A helical minibinder against ribose 5-phosphate isomerase A

The starting design was a 63-residue minibinder that laid two helices across a largely loop-built surface of bacterial ribose 5-phosphate isomerase A. All structures and changes in binding described here were computed by a prediction model, and none was measured in the lab.

Target: MKEIVAAELAKRVKDGELLGIGTGSTVEAALEKIKERVVKEELDLHVVPTSVQSAWKCEEIGLKVLSPVYRGPISWGFDGADAVDGNNWLVKGKGAAMLQEKILAARCKEFVIIVDESKLVKDLRVCPVPVEFISEASSVVEKGLKTLGATKIALRPAVGKHGPIVTEAGNLIYDAEFEKIYPELEERIKSIVGVVESGLFIGYADEILVGGAAGIRSIKSSKVK

Starting design: DLDEYLAKQLEDIVRMYQARLEFYEAKPDADSPENKETKAYLELMMQRIKYKRQQALARIAAR

This is the structural model for those sequences.
């Protein structure tokens, strides 16, 4: 399913474009398909990645990685998601790159989400919301999340190590379950002292490309917030 | 102990940024304005991580 949506995304790339590149396994699948096109068609592509991992991948496949402080326009970009609801609201952040991914989403003229159909949910409540925070603020952030309706808060563990994950920026992540996901929640989480960013993306996606057993489906967003 | 864990993890993150710097330093066009800008950003990120590590170490020493 990832391979189908990855192949469809890669068909949209045009010679000479400047693309925003998300982080995660679905993005990496799309990059492999883009690599095939770059080699076969000799495409000249510039990219703005969202993590050291995605930057390395882009360099490995021969894409021209722009300066991290590049300030010019980004025509469009793509990323995966952990969950997408009926309003095209997203939960993201299992890849621990949510700050840079949200910055990319805000910068792109068009921001396209690529998912397989298993990521479609009726209600985002089924997915814990990642919250990146500075380690000194753990108690303040925990209390703030509870006040906003978090019913369960877990410090995210590292894979293969005994301890919490530490992001590229040196921060920790809480995974928080909420009783309700409401429109103001994203803003309110970000207002808690010590929060760097949340994995709740309300109103960022312009299009969702869904790979399923019946093929590709495109779901456009209204852009009304 | 969280501070000891943090100091070790932050050291690994410093090494990650150092590897990126070395990659850009080894490029044939390492001195281009664009690559100089990239290296300056990576150095800034690395210094921020080093500072966070110093804070963790200072908390250990204060005990």
């Amino acid at each position: 399913m990832k391979e189908i949506v990855a192949a469809e995304l890669a068909k949209r790339v045009k010679d000479g474009e400047l693309l925003g590149i998300g982080t995660g396994s679905t993005v990496e699948a799309a990059l492999e398909k883009i690599k095939e096109r770059v080699v076969k068609e000799e495409l000249d592509l510039h990219v703005v990645p969202t993590s050291v991992q995605s930057a390395w991948k882009c360099e490995e496949i021969g894409l021209k990685v722009l300066s991290p402080v590049y300030r010019g326009p980004i025509s469009w970009g793509f990323d995966g998601a952990d969950a997408v609801d009926g309003n095209n609201w997203l939960v993201k952040g299992k890849g621990a790159a949510m700050l840079q991914e949200k910055i990319l989403a805000a910068r792109c003229k068009e921001f396209v989400i690529i998912v397989d159909e298993s990521k479609l949910v009726k209600d985002l409540r089924v997915c814990p919301v990642p919250v990146e925070f500075i380690s000194e603020a753990s108690s303040v952030v925990e209390k703030g999340l509870k006040t906003l309706g978090a019913t369960k808060i877990a410090l995210r563990p590292a894979v293969g190590k005994h301890g919490p994950i530490v992001t590229e920026a040196g921060n920790l992540i809480y995974d928080a379950e909420f009783e309700k996901i409401y429109p103001e929640l994203e803003e309110r989480i970000k207002s808690i002292v010590g929060v760097v960013e949340s994995g709740l993306f309300i109103g960022y996606a312009d299009e969702i490309l869904v790979g399923g057993a019946a093929g590709i489906r495109s779901i456009k967003s209204s852009k009304v917030k | 102990d969280l501070d000891e864990y943090l100091a070790k993890q932050l050291e690994d993150i410093v090494r990650m940024y150092q590897a990126r710097l070395e990659f850009y330093e080894a490029k044939p066009d390492a001195d281009s304005p664009e690559n100089k800008e990239t290296k300056a950003y990576l150095e800034l990120m690395m210094q921020r991580i080093k500072y966070k590590r110093q804070q963790a170490l200072a908390r250990i020493a204060a005990r």

Binder helix 1 began at the target loop running from Lys161 to Asn171, which it met with Tyr5, Gln9, Asp12, Ile13 and Tyr17. Along the same helix, Met16, Arg20, Phe23 and Tyr24 covered a target helix bearing Val52, Trp56 and Glu59. Binder helix 2 set Glu37, Thr38 and Tyr41 against the target's Ser67 to Val69 loop. Its Ile49 and Lys52 returned to the first loop, and its Arg59 paired with target Glu136.

1. The first design combined two swaps in the binder, L2E/R59M. Leu2 had only grazed target Pro164, while Arg59 had formed the salt bridge to target Glu136. The pair ranked far worse than the start, which remained the working design. Neither new side chain held a steady contact, and hydrogen bonds from binder Tyr5 and Gln9 to the target's Lys161 loop disappeared, although Tyr5 reached target His162 and binder Lys52 bonded to the backbone of target Gly170. The seating on this loop may have shifted, but neither swap could be blamed alone.

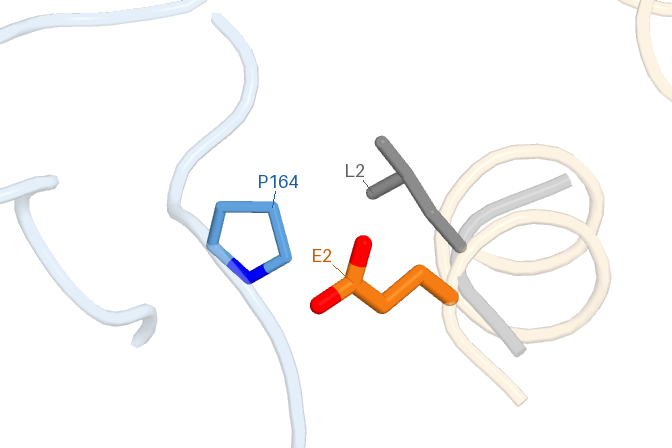
L2E beside target Pro164, with the old side chain in gray, the new one in orange and the target in blue. The close-ups each come from a single predicted structure, whose polar contacts are dashed; the text follows the consensus of the predictions, so the two can differ.

2. Y41I replaced the helix 2 tyrosine that lay across target Pro68 and Val69. This design was predicted to bind far worse. Isoleucine reached only Val69, and binder Glu37 lost its hydrogen bond to target Ser67. Aromatic rings stack well on proline, and a shorter, branched side chain probably could not supply that flat face.

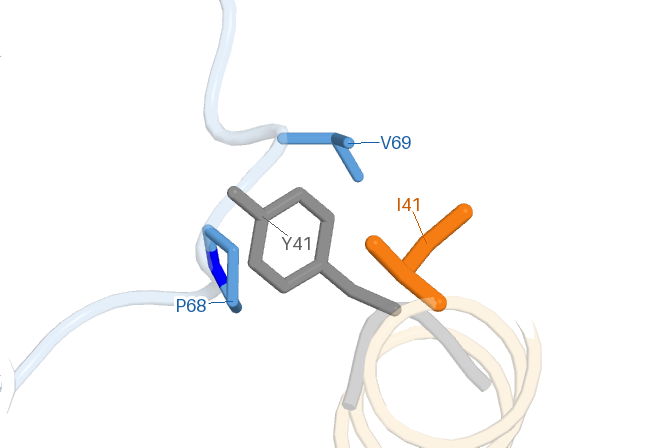
Y41I with target Pro68 and Val69.

3. F23K put a lysine on helix 1 where phenylalanine had rested against target Trp56 and Glu59. By the model, the result was less likely to bind. Lys23 made a salt bridge with Glu59 but left Trp56, and the links from binder Glu37 and Thr38 to target Ser67 and Pro68 also went. The new charge pair apparently did not repay the loss of nonpolar contact with the tryptophan.

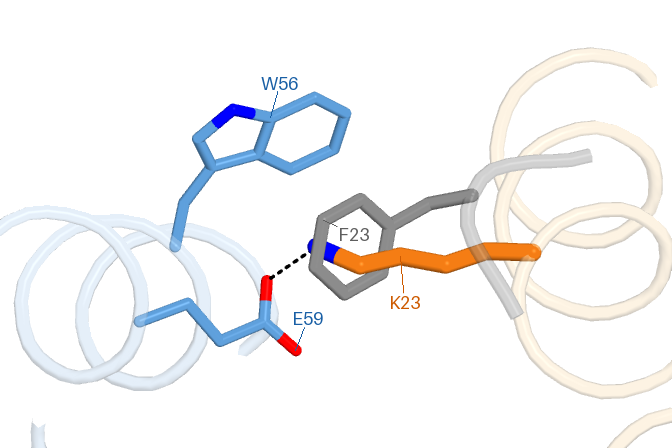
F23K with target Trp56 and Glu59.

4. K52R/R59K exchanged two basic residues on helix 2. Lys52 had lain against target Gly170 and hydrogen-bonded to Asn171, and Arg59 had paired with target Glu136. The ranking was about the same, and the swaps were not kept. Arg52 retained the Asn171 bond and added others to the backbone of target Ala169 and Gly170, whereas the shorter Lys59 hardly reached Glu136. A gain may have offset a loss. Binder Glu37 and Thr38 again lost their links to Ser67 and Pro68, suggesting that these were not the main trouble in the previous two designs.

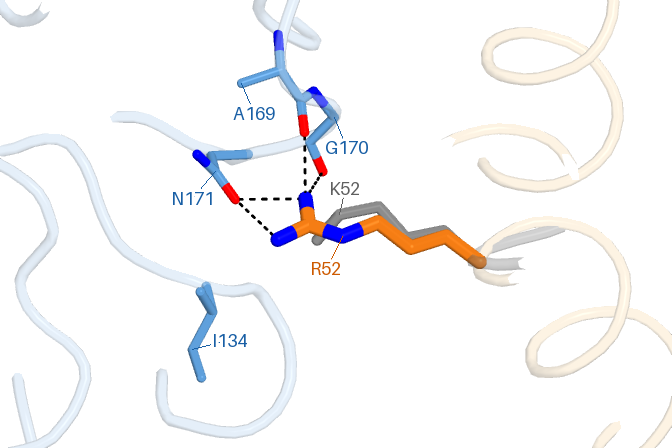
K52R among target Ile134, Ala169, Gly170 and Asn171.

5. M16N/F23L altered two nonpolar residues of helix 1: Met16, which touched target Val52 and Glu168, and Phe23, which covered target Trp56 and Glu59. The design ranked worse. Leu23 still met Trp56, but Asn16 found no steady partner. Binder Arg20 left Trp56, and binder Gln9 and Asp12 lost contacts with target Lys161, although binder Lys27 gained a salt bridge to Glu59. Thinner nonpolar cover over the target helix was a plausible cause, with each swap's share unresolved.

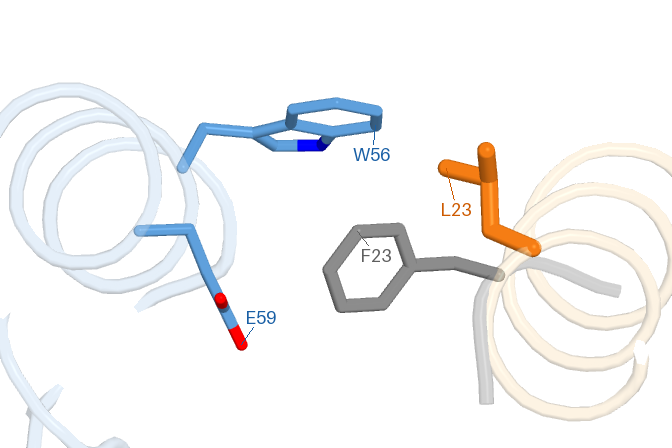
F23L next to target Trp56 and Glu59.

6. L10V shortened a helix 1 leucine that only brushed target Val166 and Gly170. The model judged this design far less likely to bind and could not place it on the target with confidence. Such light contacts did not explain so large a drop. Leu10 may have helped hold the binder's own helices in position, a job that valine, branched at its beta carbon and less suited to a helix, could do poorly.

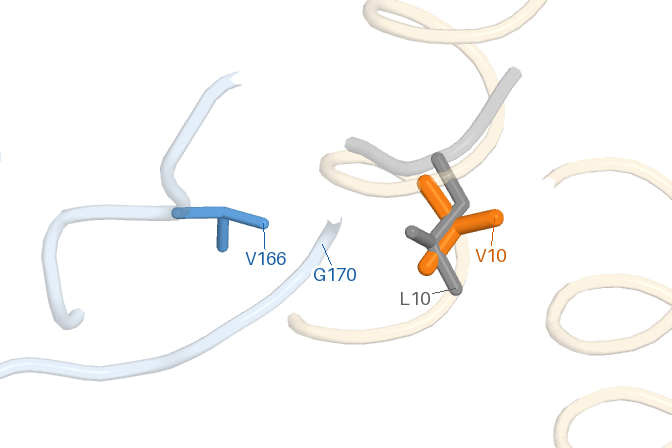
L10V laid onto the earlier design's pose, near target Val166 and Gly170.

7. Y24R replaced the helix 1 tyrosine that hydrogen-bonded to target Glu59. Predicted binding was essentially unchanged, so the tyrosine stayed. Arg24 formed a salt bridge with Glu59 and a hydrogen bond to the backbone of target Val65. Either donor seemed to satisfy the glutamate, perhaps because a charge pair near solvent gains little once the cost of shedding water is paid.

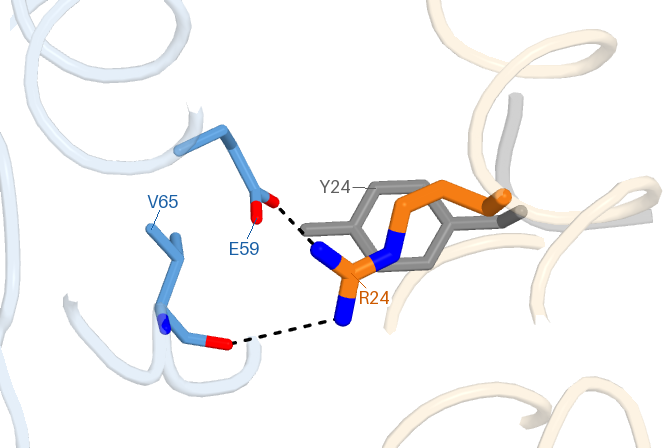
Y24R with target Glu59 and Val65.

8. Y5V removed the ring that lay along target Gly163 and Pro164, together with its hydrogen bond to the Pro164 backbone. It ranked about level with the working design and was not adopted. Valine still touched both residues, binder Gln9 gained hydrogen bonds to the backbone of target His162 and Pro164, and binder Ile13 reached target Glu168. These neighbours probably made up for the missing bond.

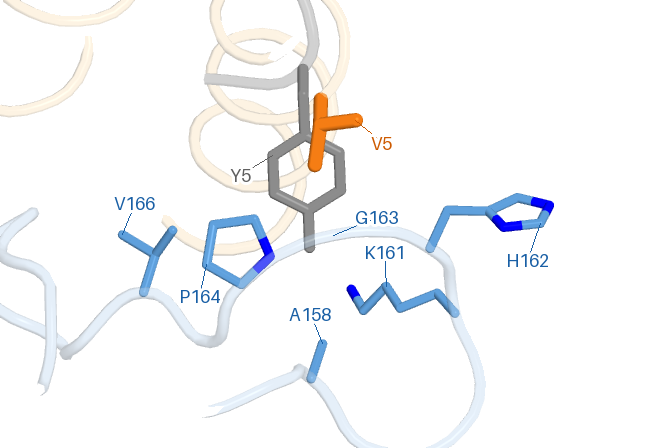
Y5V at the target loop containing Lys161, Gly163 and Pro164.

9. Y5Q/I49V changed the same tyrosine on target Gly163 and Pro164 and trimmed Ile49, which sat on target Ala169. The design was about as likely to bind, by the model, and was set aside. Gln5 lay against target His162 and Gly163, Val49 just skimmed target Glu168, and binder Ile13 again picked up Glu168. The loop appeared able to accept smaller side chains at both positions.

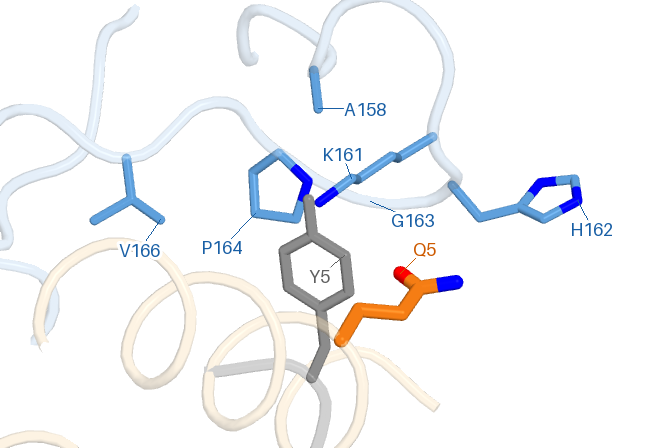
Y5Q near target His162, Gly163 and Pro164.

10. Q9E turned an amide into an acid on helix 1, where Gln9 had hydrogen-bonded to target Lys161 and leaned on both Lys161 and Val166. This design was predicted to bind better and became the working design. Glu9 kept both packing contacts and now formed a salt bridge with Lys161. The likely benefit was a complementary charge, added with almost no change of shape at a spot that already fitted.

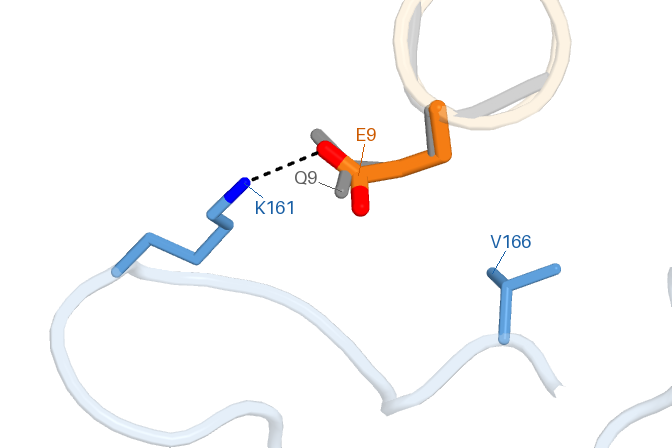
Q9E with target Lys161 and Val166.

11. With Glu9 in place, L10I substituted an isomer for the leucine at the fringe of target Val166 and Gly170. It ranked far worse than the working design, and no reliable placement emerged. Since isoleucine matches leucine in size, lost bulk alone could not account for both results here. Valine and isoleucine share a beta branch, which suggested a problem with side-chain shape or helix packing within the binder.

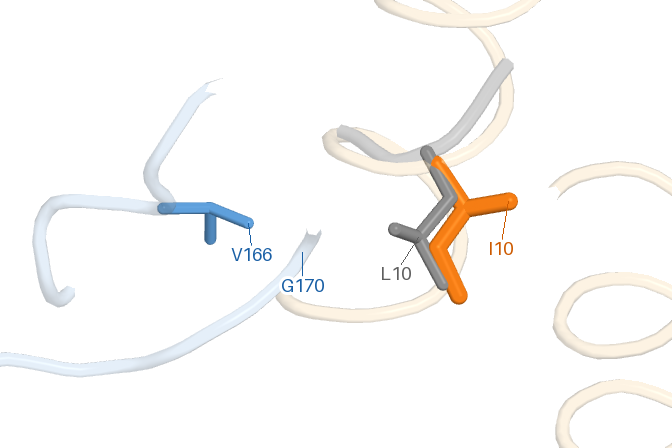
L10I superimposed on the earlier design's pose, beside target Val166 and Gly170.

12. F23H/E37R put a polar ring in place of Phe23, on target Trp56 and Glu59, and reversed the charge of Glu37, which touched target Val69. The design was predicted to bind worse. His23 stayed on Trp56 and hydrogen-bonded to Glu59, while Arg37 made only glancing contact with target Ser67 and Val69. This fitted a preference for a large nonpolar ring at binder position 23, though the charge reversal could also have been responsible.

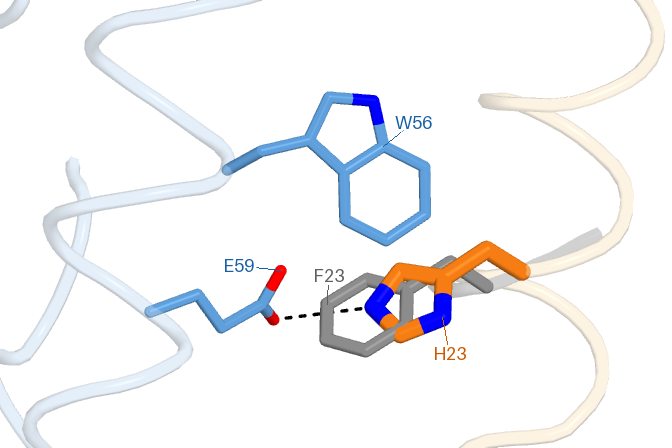
F23H beside target Trp56 and Glu59.

13. Y5V/K52T shortened two side chains. In the working design, Tyr5 touched target Lys161, Gly163 and Pro164 and bonded to the Pro164 backbone, while Lys52 rested on target Gly170. The model found the pair far less likely to bind. Val5 met target His162 and Gly163, Thr52 had no lasting contact, and binder Arg59 lost its bridge to target Glu136. Because Y5V alone had been tolerated, suspicion fell on the short threonine, although that earlier design had lacked Glu9.

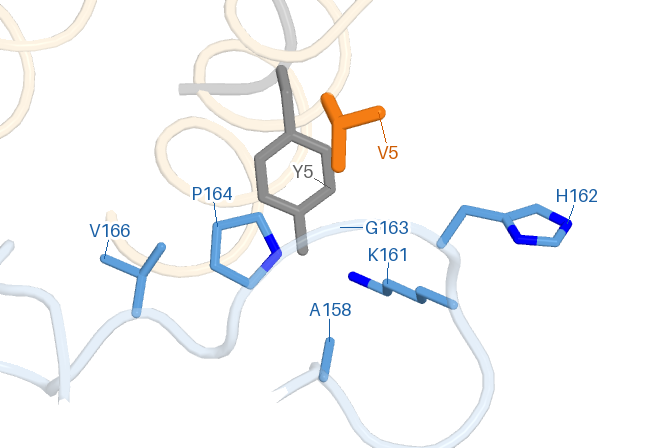
Y5V with target Lys161, His162, Gly163 and Pro164.

14. Y5W/Y41F enlarged the ring on target Lys161, Gly163 and Pro164 and removed the hydroxyl from the ring on target Pro68 and Val69. The ranking hardly moved, and both tyrosines were retained. Trp5 preserved the old contacts, including the backbone hydrogen bond, and added target His162. Phe41 covered both Pro68 and Val69, supporting the idea that the ring mattered there more than the hydroxyl. The bridge from binder Arg59 to target Glu136 vanished without an evident net cost.

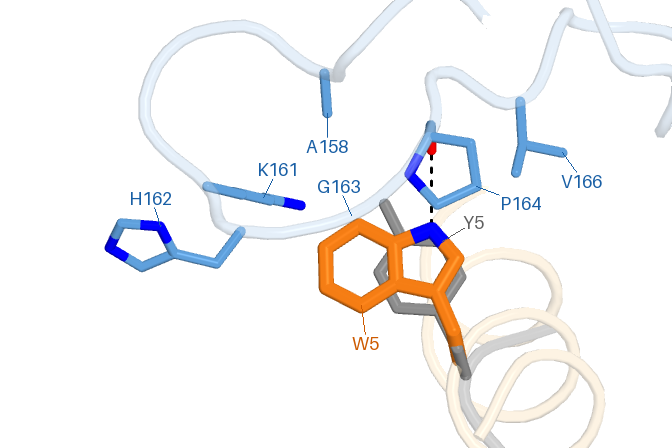
Y5W along the target loop around Lys161, His162 and Pro164.

15. L44D/M46K placed charges at two nonpolar positions on helix 2, neither of which had been in steady contact with the target. The design ranked better, and both swaps joined Glu9 in the working design. Asp44 and Lys46 made no steady target contact either, and binder Met16 lost its touch on target Glu168, so the contacts did not explain the gain. The charged residues may have suited the binder's own surface or fold, but neither was tried alone.

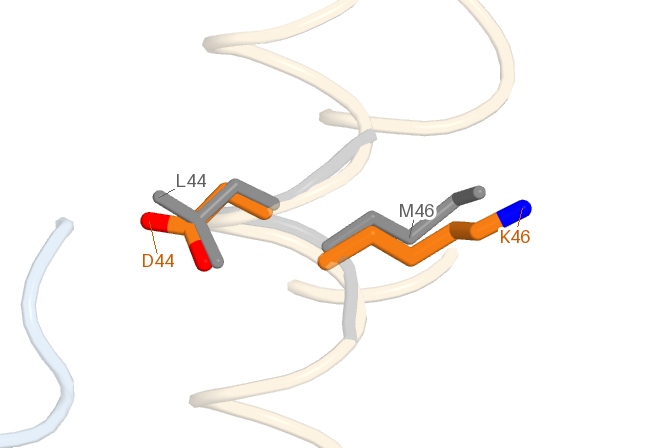
L44D/M46K on the binder, with no target residue close enough to be drawn.

16. M45R/K52H replaced Met45, which lightly touched target Glu168 and Ala169, and Lys52, which lay on target Gly170 and hydrogen-bonded to Asn171. This design was predicted to bind far worse and was dropped. Its position on the target was too uncertain for new contacts to be read. Histidine may have lacked the reach of lysine, or arginine may have fitted badly in the methionine's place.

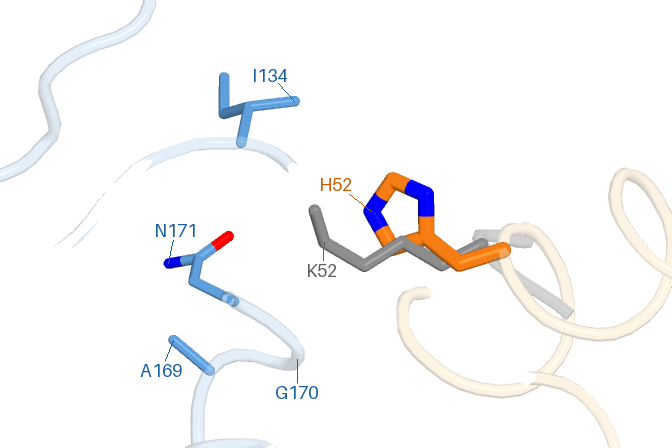
K52H with target Ile134, Ala169, Gly170 and Asn171.

The best design overall was design 15, carrying Q9E/L44D/M46K. It ranked far better than the start, and its interface was predicted with confidence.

Final design: DLDEYLAKELEDIVRMYQARLEFYEAKPDADSPENKETKAYLEDMKQRIKYKRQQALARIAAR

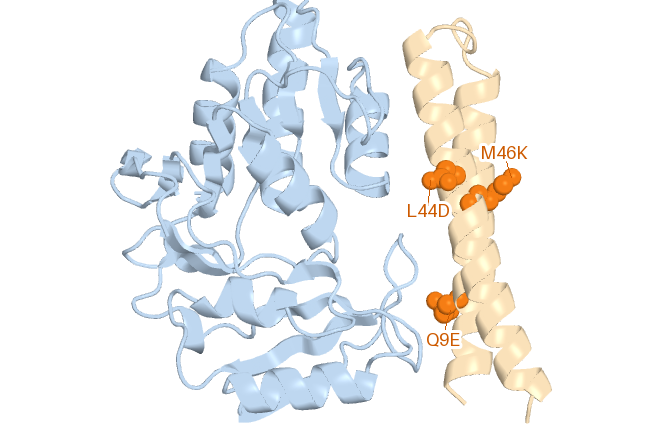
The final complex, with the target in pale blue, the binder in pale orange and the side chains that differ from the start as orange spheres.

The predictions favored a binder that offered an acid at position 9 to target Lys161, a phenylalanine at 23 to target Trp56, and an aromatic ring at 41 to target Pro68 and Val69. Paired swaps pointed, less firmly, to a long basic side chain at 52 for target Gly170 and Asn171, methionine at 16 for target Val52, and aspartate at 44 with lysine at 46 away from the contact surface. Binder Ile13, Tyr17 and Arg20 also carried the modelled interface but were never varied. Position 5 accepted several side chains, and position 24 served target Glu59 with either tyrosine or arginine.

The clearest things to avoid, by the model, were beta-branched replacements for binder Leu10, isoleucine in place of the ring at 41, and trading the ring at 23 for a salt bridge. L2E/R59M and both pairs that shortened Lys52 were also strongly disfavored. At the interface, the predictions rewarded a new charge where it met an opposite one and left the existing packing intact.